Nanobody design against a YCII-related domain-containing protein

The site on this YCII-related domain-containing protein from Actinomycetes mixes charged and small nonpolar side chains across a helical face and neighbouring strands. A binder has to cover that surface while compensating any charges it takes out of water.

Target sequence: MAHHVVLYRYTDDVTARDDARADHRSYLSTLLDSGELLVSGPTNGSDGVGAMLIVNAESADRVAELLDVDPFATRGVIAERTILEYTVVFGSVG

Starting nanobody (VHH): ELQLVESGGGLVQAGGSLTVSCAASGFTIRYYDMGWSRQAPGKERELVAGINFIGTTYYADTVKGRFTISRDNAKNTLYLQMNSLKPEDTAMYYCARAAGEFPYPGTSLYWGQGTQVTVSG

Backbone model:
């Protein structure tokens, strides 16, 4: 089991993202309840709106498997996804 | 069809209190961020309070400490409790469903017809 940081950059299709958001939030709530999702929140940077998640899983492949079924993924609102294994050095997560 | 229907506005004396409410239909507010905006004559619409889907609240400095936003997901209803009202709080108050996510500004999609709050005194 290891922490993974996931970074999303969304597509420009705001309507599609808005239409999927309630189902996305419902799905992430199930991952939060299972302990697989530790942190999730929106980001706003120079290249637009995205998100950062911290997922606890055995591997990056497992993280991808969990996130591939997210309504944001299945409805094509994610333009780019980055999955990084993450080690806490200072502070804590979860 | 999606509807937000505000109610509970009225005339109130300065220093008084008033609660406005917003009944949502056509969707369930549970997984949406919701807010209250107001617009006085000749002024731009101002977001005064927001609440995200997990209950975190956000307030404009002009109302902080006096206004309280809350949600009742079971009744599909949003509330704004307004205390210590001042004449400058006089405005049309609109319930809003955020298209995006608080706290990022500039996102709004649906709002109702509004309910008038007039503070005399």
């Amino acid at each position: 089991m290891a922490h993974h940081v996931v970074l999303y950059r969304y597509t420009d299709d705001v309507t599609a993202r808005d239409d999927a958001r309630a189902d996305h939030r419902s799905y992430l709530s199930t991952l939060l309840d299972s302990g697989e999702l530790l942190v999730s929140g929106p980001t706003n940077g120079s290249d637009g709106v995205g998100a950062m998640l911290i997922v606890n899983a055995e591997s990056a492949d497992r993280v991808a498997e969990l996130l591939d079924v997210d309504p944001f993924a299945t409805r094509g609102v994610i333009a780019e996804r980055t999955i990084l294994e993450y080690t806490v050095v200072f502070g804590s997560v979860g | 069809e999606l509807q937000l229907v505000e109610s509970g506005g009225g005339l109130v004396q300065a220093g008084g209190s008033l609660t406005v409410s917003c009944a949502a239909s056509g969707f369930t507010i549970r997984y949406y961020d919701m807010g209250w905006s107001r617009q006085a004559p000749g002024k731009e619409r101002e977001l005064v309070a927001g609440i995200n889907f997990i209950g975190t609240t956000y307030y404009a400095d002009t109302v902080k400490g006096r206004f309280t936003i809350s949600r009742d997901n079971a009744k599909n209803t949003l509330y704004l409790q307004m205390n210590s009202l001042k004449p400058e709080d006089t405005a049309m108050y609109y319930c809003a469903r955020a298209a995006g996510e608080f706290p990022y500004p500039g996102t709004s999609l649906y709002w109702g017809q509004g309910t008038q709050v007039t503070v005399s005194g």

All structures and binding outcomes here are computational predictions, unconfirmed by measurement. Numbering is sequential along each chain rather than by an antibody scheme.

The starting interface centres on target R25. In CDR1, binder Y31 lies against target A22, R25 and S26 and hydrogen-bonds to R25 through its backbone. Binder Y32 rests on target A22, while binder D33 forms a salt bridge with R25 and CDR2 residue F53 leans against it. In CDR3, the A99 backbone hydrogen-bonds to target R21, and binder E101 contacts R21 and pairs with R25.

1. Y32R+G100K+E101A is classed as strongly reducing predicted affinity. Binder Y32 had covered target A22, G100 had grazed target D18 and R21, and E101 had paired with target R25. No reliable pose emerges, but removing an acid and adding positive charges near arginines plausibly causes repulsion. The starting design remains the running best.

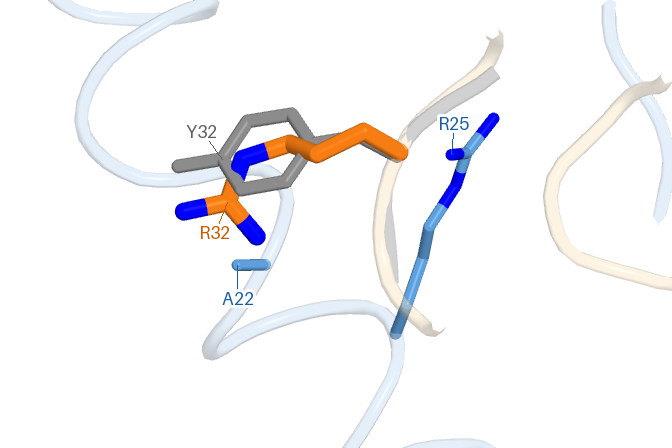
Y32R overlaid on the earlier pose near target A22 and R25, with the old side chain gray, the new one orange and target residues blue. Here and below, any dashes link polar atoms that lie close in one sampled model; some don't hold up in repeat predictions, and the text doesn't count them.

2. With Y32V+F53Q+Y104N, predicted affinity falls far below the running best. The changes remove binder rings that met target A22, R25 and, marginally, P42, respectively. Lost packing is a reasonable inference, although the new complex is too uncertain to read.

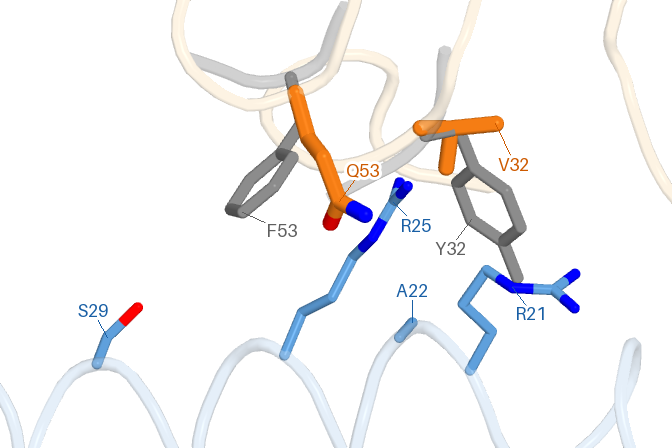
F53Q and Y32V overlaid on the earlier pose, with target R21, A22, R25 and S29.

3. Y31L+G100N is predicted to give a better binder. Binder L31 keeps target A22 and the backbone bond to R25, but gives up the tyrosine's packing against R25 and S26. Binder N100 supplies an amide where glycine had no side chain, and hydrogen-bonds to target R17. The pose shifts, pairing binder R97 with target D18 and bringing binder Y104 and L109 against target V49 and T15, respectively. The gain may reflect this reseating, and both changes are carried forward.

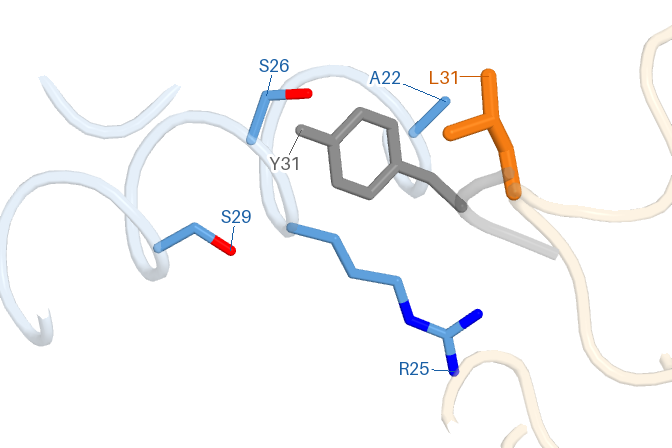
Y31L with target A22, R25, S26 and S29.

4. Consider A99R+Y104F+L109F, which is predicted to help binding greatly. Binder R99 retains the backbone bond to target R21, and its longer side chain lies against target V14 and hydrogen-bonds to T15. Binder F104 keeps target P42, T43 and N44 but releases V49, while binder F109 loses the leucine's contacts with target V14, T15 and D18. Elsewhere, binder N100 gains packing on target V14, and binder E101 on target Y10 and R17. A better-seated CDR3 seems likely, though no single change can take the credit. This design becomes the running best.

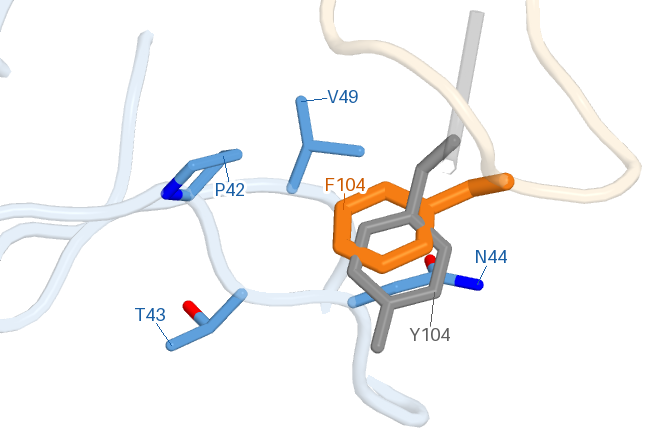
Y104F with target P42, T43, N44 and V49.

5. According to the model, R99Y+N100G+E101G sharply diminishes binding. It removes the binder side chains that held target V14 and T15 and formed salt bridges with target R17 and R21. No dependable pose results, and the adjacent glycines may also make the loop too flexible.

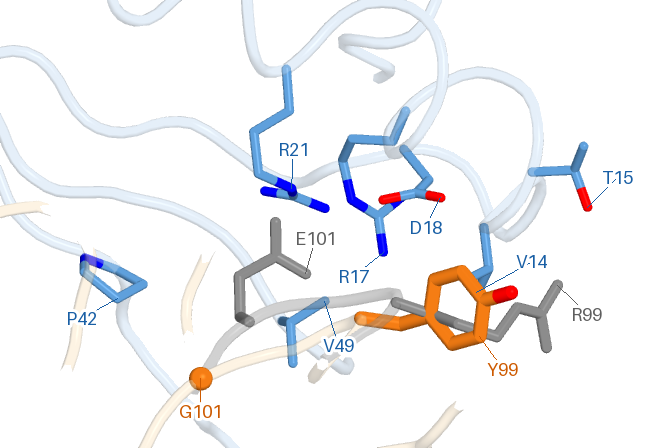
R99Y and E101G overlaid on the earlier pose, with target V14, T15, R17 and R21.

6. The binder is altered by A98R+N100D, and its predicted grip loosens greatly. Binder A98 had only brushed target D18, and binder N100 had rested on target V14. The new charges look complementary to target D18 and R17, yet the complex cannot be placed reliably. Arginine may be too bulky here, or aspartate may disturb the loop.

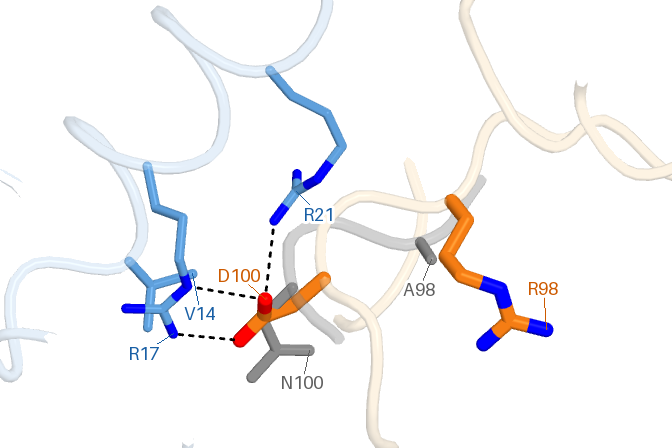
N100D and A98R with target V14, R17 and R21.

7. L31D+N100D+F102W is classed as reducing predicted affinity. Binder D31 keeps the leucine's contacts, and W102 loses a marginal touch on target P42. Binder D100 stays on target V14 and adds salt bridges to R17 and R21. However, binder R99 loses its packing on V14, and binder E101 its packing on target Y10 and R17. The neighbouring acids may compete for the same arginines, so extra salt bridges need not improve an interface.

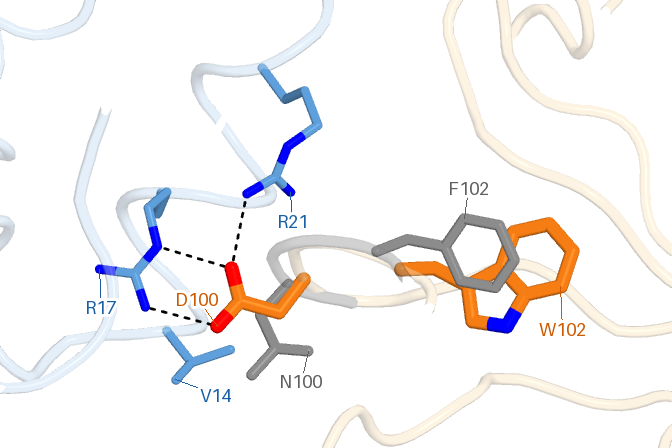
N100D and F102W with target V14, R17 and R21.

8. With F104V+S108E, predicted affinity decreases relative to the running best. Binder V104 reaches only target P42, where the ring also covered T43 and N44, and binder N100 slips off target V14. Position 108 makes no stable contact before or after, so the smaller side chain at 104 is the likelier cause.

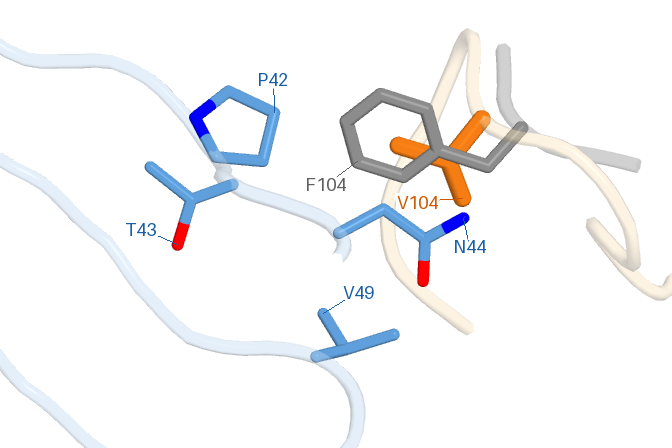
F104V with target P42, T43, N44 and V49.

9. Y32F+E101F is predicted to give a much worse binder. Binder Y32 had only light contacts, whereas E101 had nestled among target Y10, R17, P42 and V49 and paired with R17 and R21. The new pose is uncertain, but a phenyl ring cannot replace those salt bridges, which probably contributes.

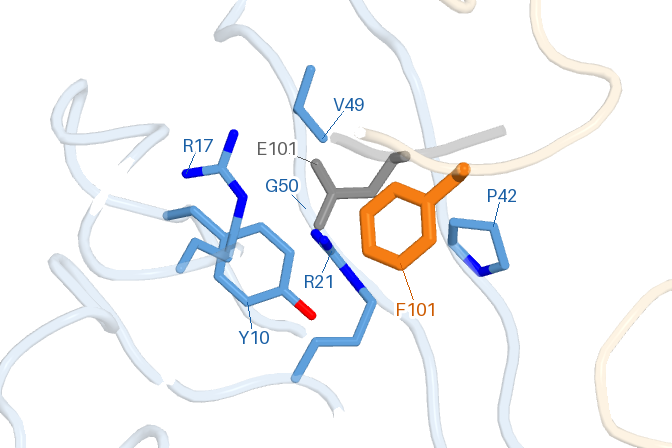
E101F with target Y10, R17, R21, P42 and V49.

10. Consider T56K+N100G+F104Y, which is predicted to hurt binding badly. Binder position 56 stays off the target, and G100 trades target V14 for faint contact with D18 and R21. Binder Y104 touches target P42 and hydrogen-bonds to its backbone, but leaves T43 and N44. The pose shifts: binder E101 gains packing on target R21, but binder R97 loses target D18, and binder R99 loses target V14 and T15. Restoring the starting residues at 100 and 104 appears to unseat CDR3.

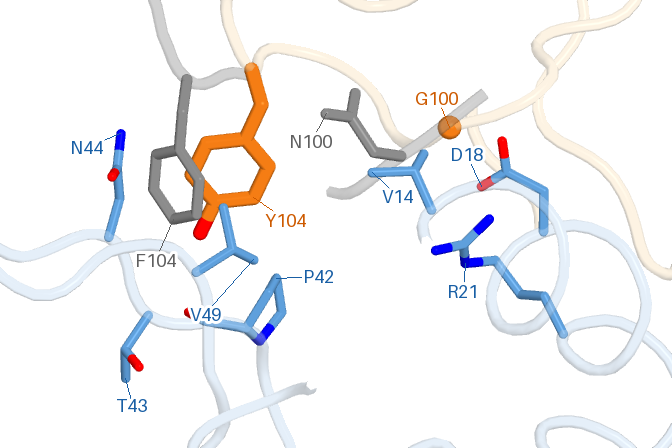
F104Y and N100G with target V14, D18, R21, P42, T43 and N44.

11. According to the model, F53N+E101D+Y110H greatly diminishes binding. Binder N53 still meets target R25, H110 gains a hydrogen bond to target D18, and Y32 picks up target R21. Binder D101, however, keeps only target P42, losing Y10, V49 and the salt bridges to R17 and R21, and binder R99 leaves target V14. Aspartate is one methylene shorter than glutamate, which suggests that reach matters as well as charge.

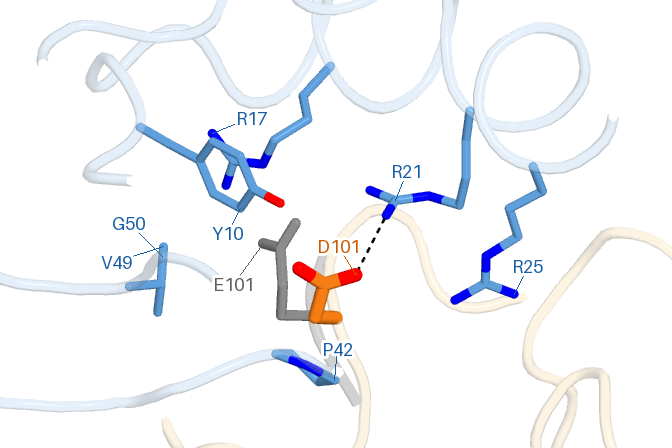
E101D with target Y10, R17, R21, P42 and V49.

12. The binder is altered by F53M+S108E, and its predicted grip tightens. Binder M53 lies against target R25 as the ring did, E108 now grazes target V14, and Y32 gains packing on target R21. Flexible methionine may fit the arginine better, but these modest differences do not clearly explain the gain. S108E also appears in design 8, and neither design isolates it. Both changes join the running best.

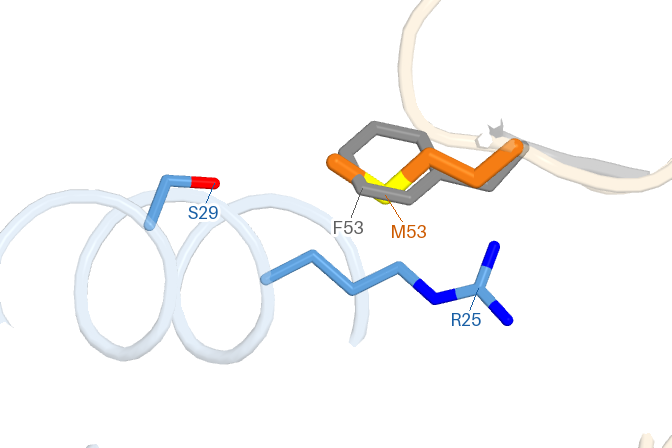
F53M with target R25 and S29.

13. Y32N+R99Y is classed as strongly reducing predicted affinity. Binder Y32 had covered target R21 and A22, and binder R99 had held target V14 and T15. There is no trustworthy pose to inspect, but asparagine offers less packing surface, and a rigid tyrosine may not follow the arginine's path.

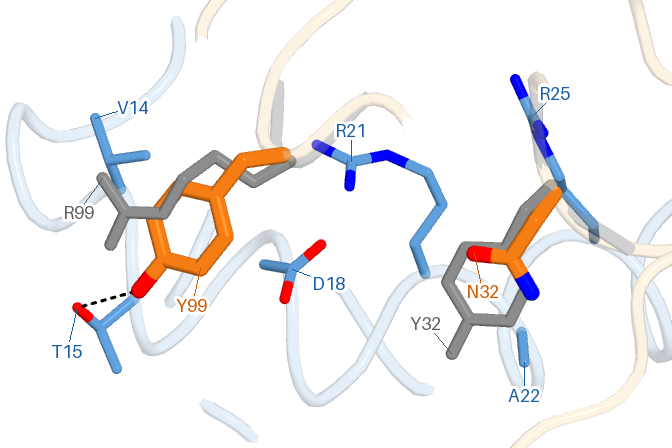
R99Y and Y32N with target V14, T15, R21 and A22.

14. With D33Q+F104H, predicted affinity drops far below the running best. Glutamine removes the charge that paired with target R25, and histidine is a more polar ring than the one that covered target P42, T43 and N44. Either could be responsible, and the binding geometry is unresolved.

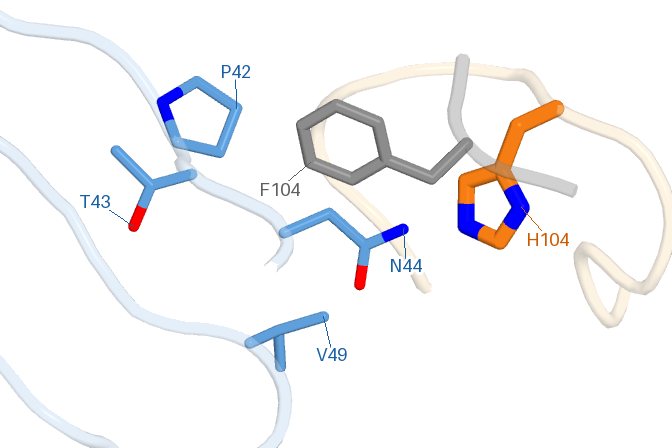
F104H overlaid on the earlier pose, with target P42, T43, N44 and V49.

15. M53E+N100W is predicted to give a much worse binder. Binder M53 had touched target R25, and binder N100 target V14. Although glutamate could in principle pair with R25, no convincing pose forms. Tryptophan may crowd the space that asparagine occupied.

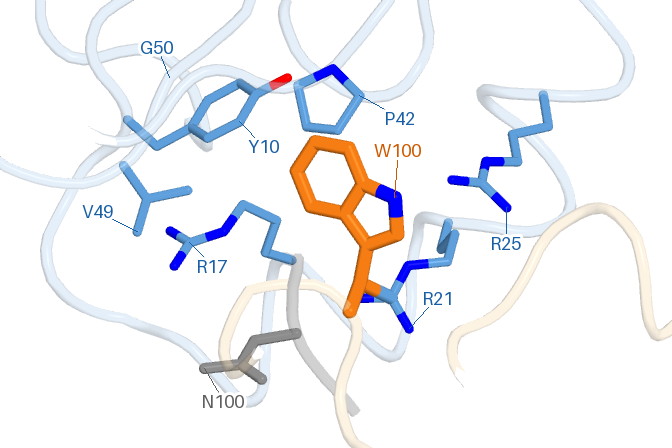
N100W with target Y10, R17, R21 and R25.

16. Consider R97K+N100F, which is predicted to hurt binding severely. Lysine keeps the charge that paired with target D18 but lacks arginine's reach and forked hydrogen bonding. Phenylalanine replaces a compact amide beside target V14. Without a reliable pose, either explanation remains tentative.

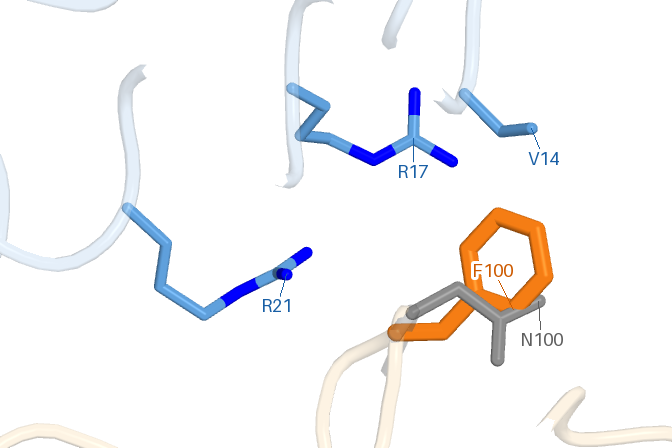
N100F with target V14, R17 and R21.

The best design overall is design 12, which carries Y31L+F53M+A99R+G100N+Y104F+S108E+L109F. Its interface is confidently modelled, and it is predicted to bind far better than the start.

Final sequence: ELQLVESGGGLVQAGGSLTVSCAASGFTIRLYDMGWSRQAPGKERELVAGINMIGTTYYADTVKGRFTISRDNAKNTLYLQMNSLKPEDTAMYYCARARNEFPFPGTEFYWGQGTQVTVSG

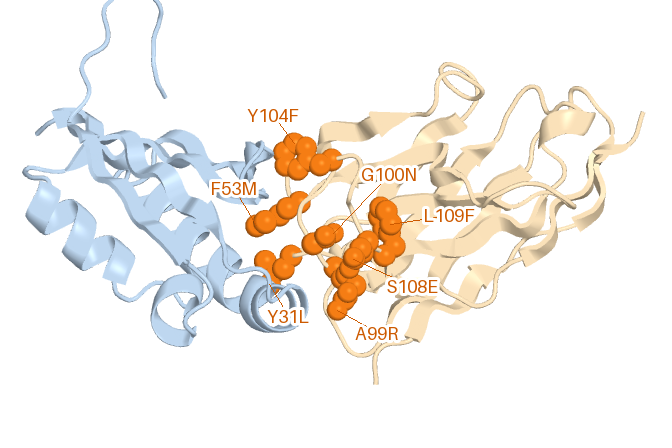
The final complex, with the target pale blue, the binder pale orange and the side chains that differ from the start as orange spheres.

The predictions favor a binder that meets this target's charges at the proper distance. That means glutamate at 101 for target R17 and R21, aspartate at 33 for target R25, and arginine at 97 for target D18. Around these pairs, they favor a long arginine at 99 for target V14 and T15, a compact neutral asparagine at 100, and phenylalanine at 104 across target P42, T43 and N44. Binder L31, Y32 and M53 supply nonpolar surface against target R21, A22 and R25.

Because every design combines changes, these preferences are inferences. The predictions argue against shortening or neutralizing binder E101, placing glycine, an acid or a large ring at 100, using tyrosine at 99, and shrinking the rings at 32 or 104. They favor preserving the fit of CDR3 as a whole over adding a salt bridge or hydrogen bond at its expense.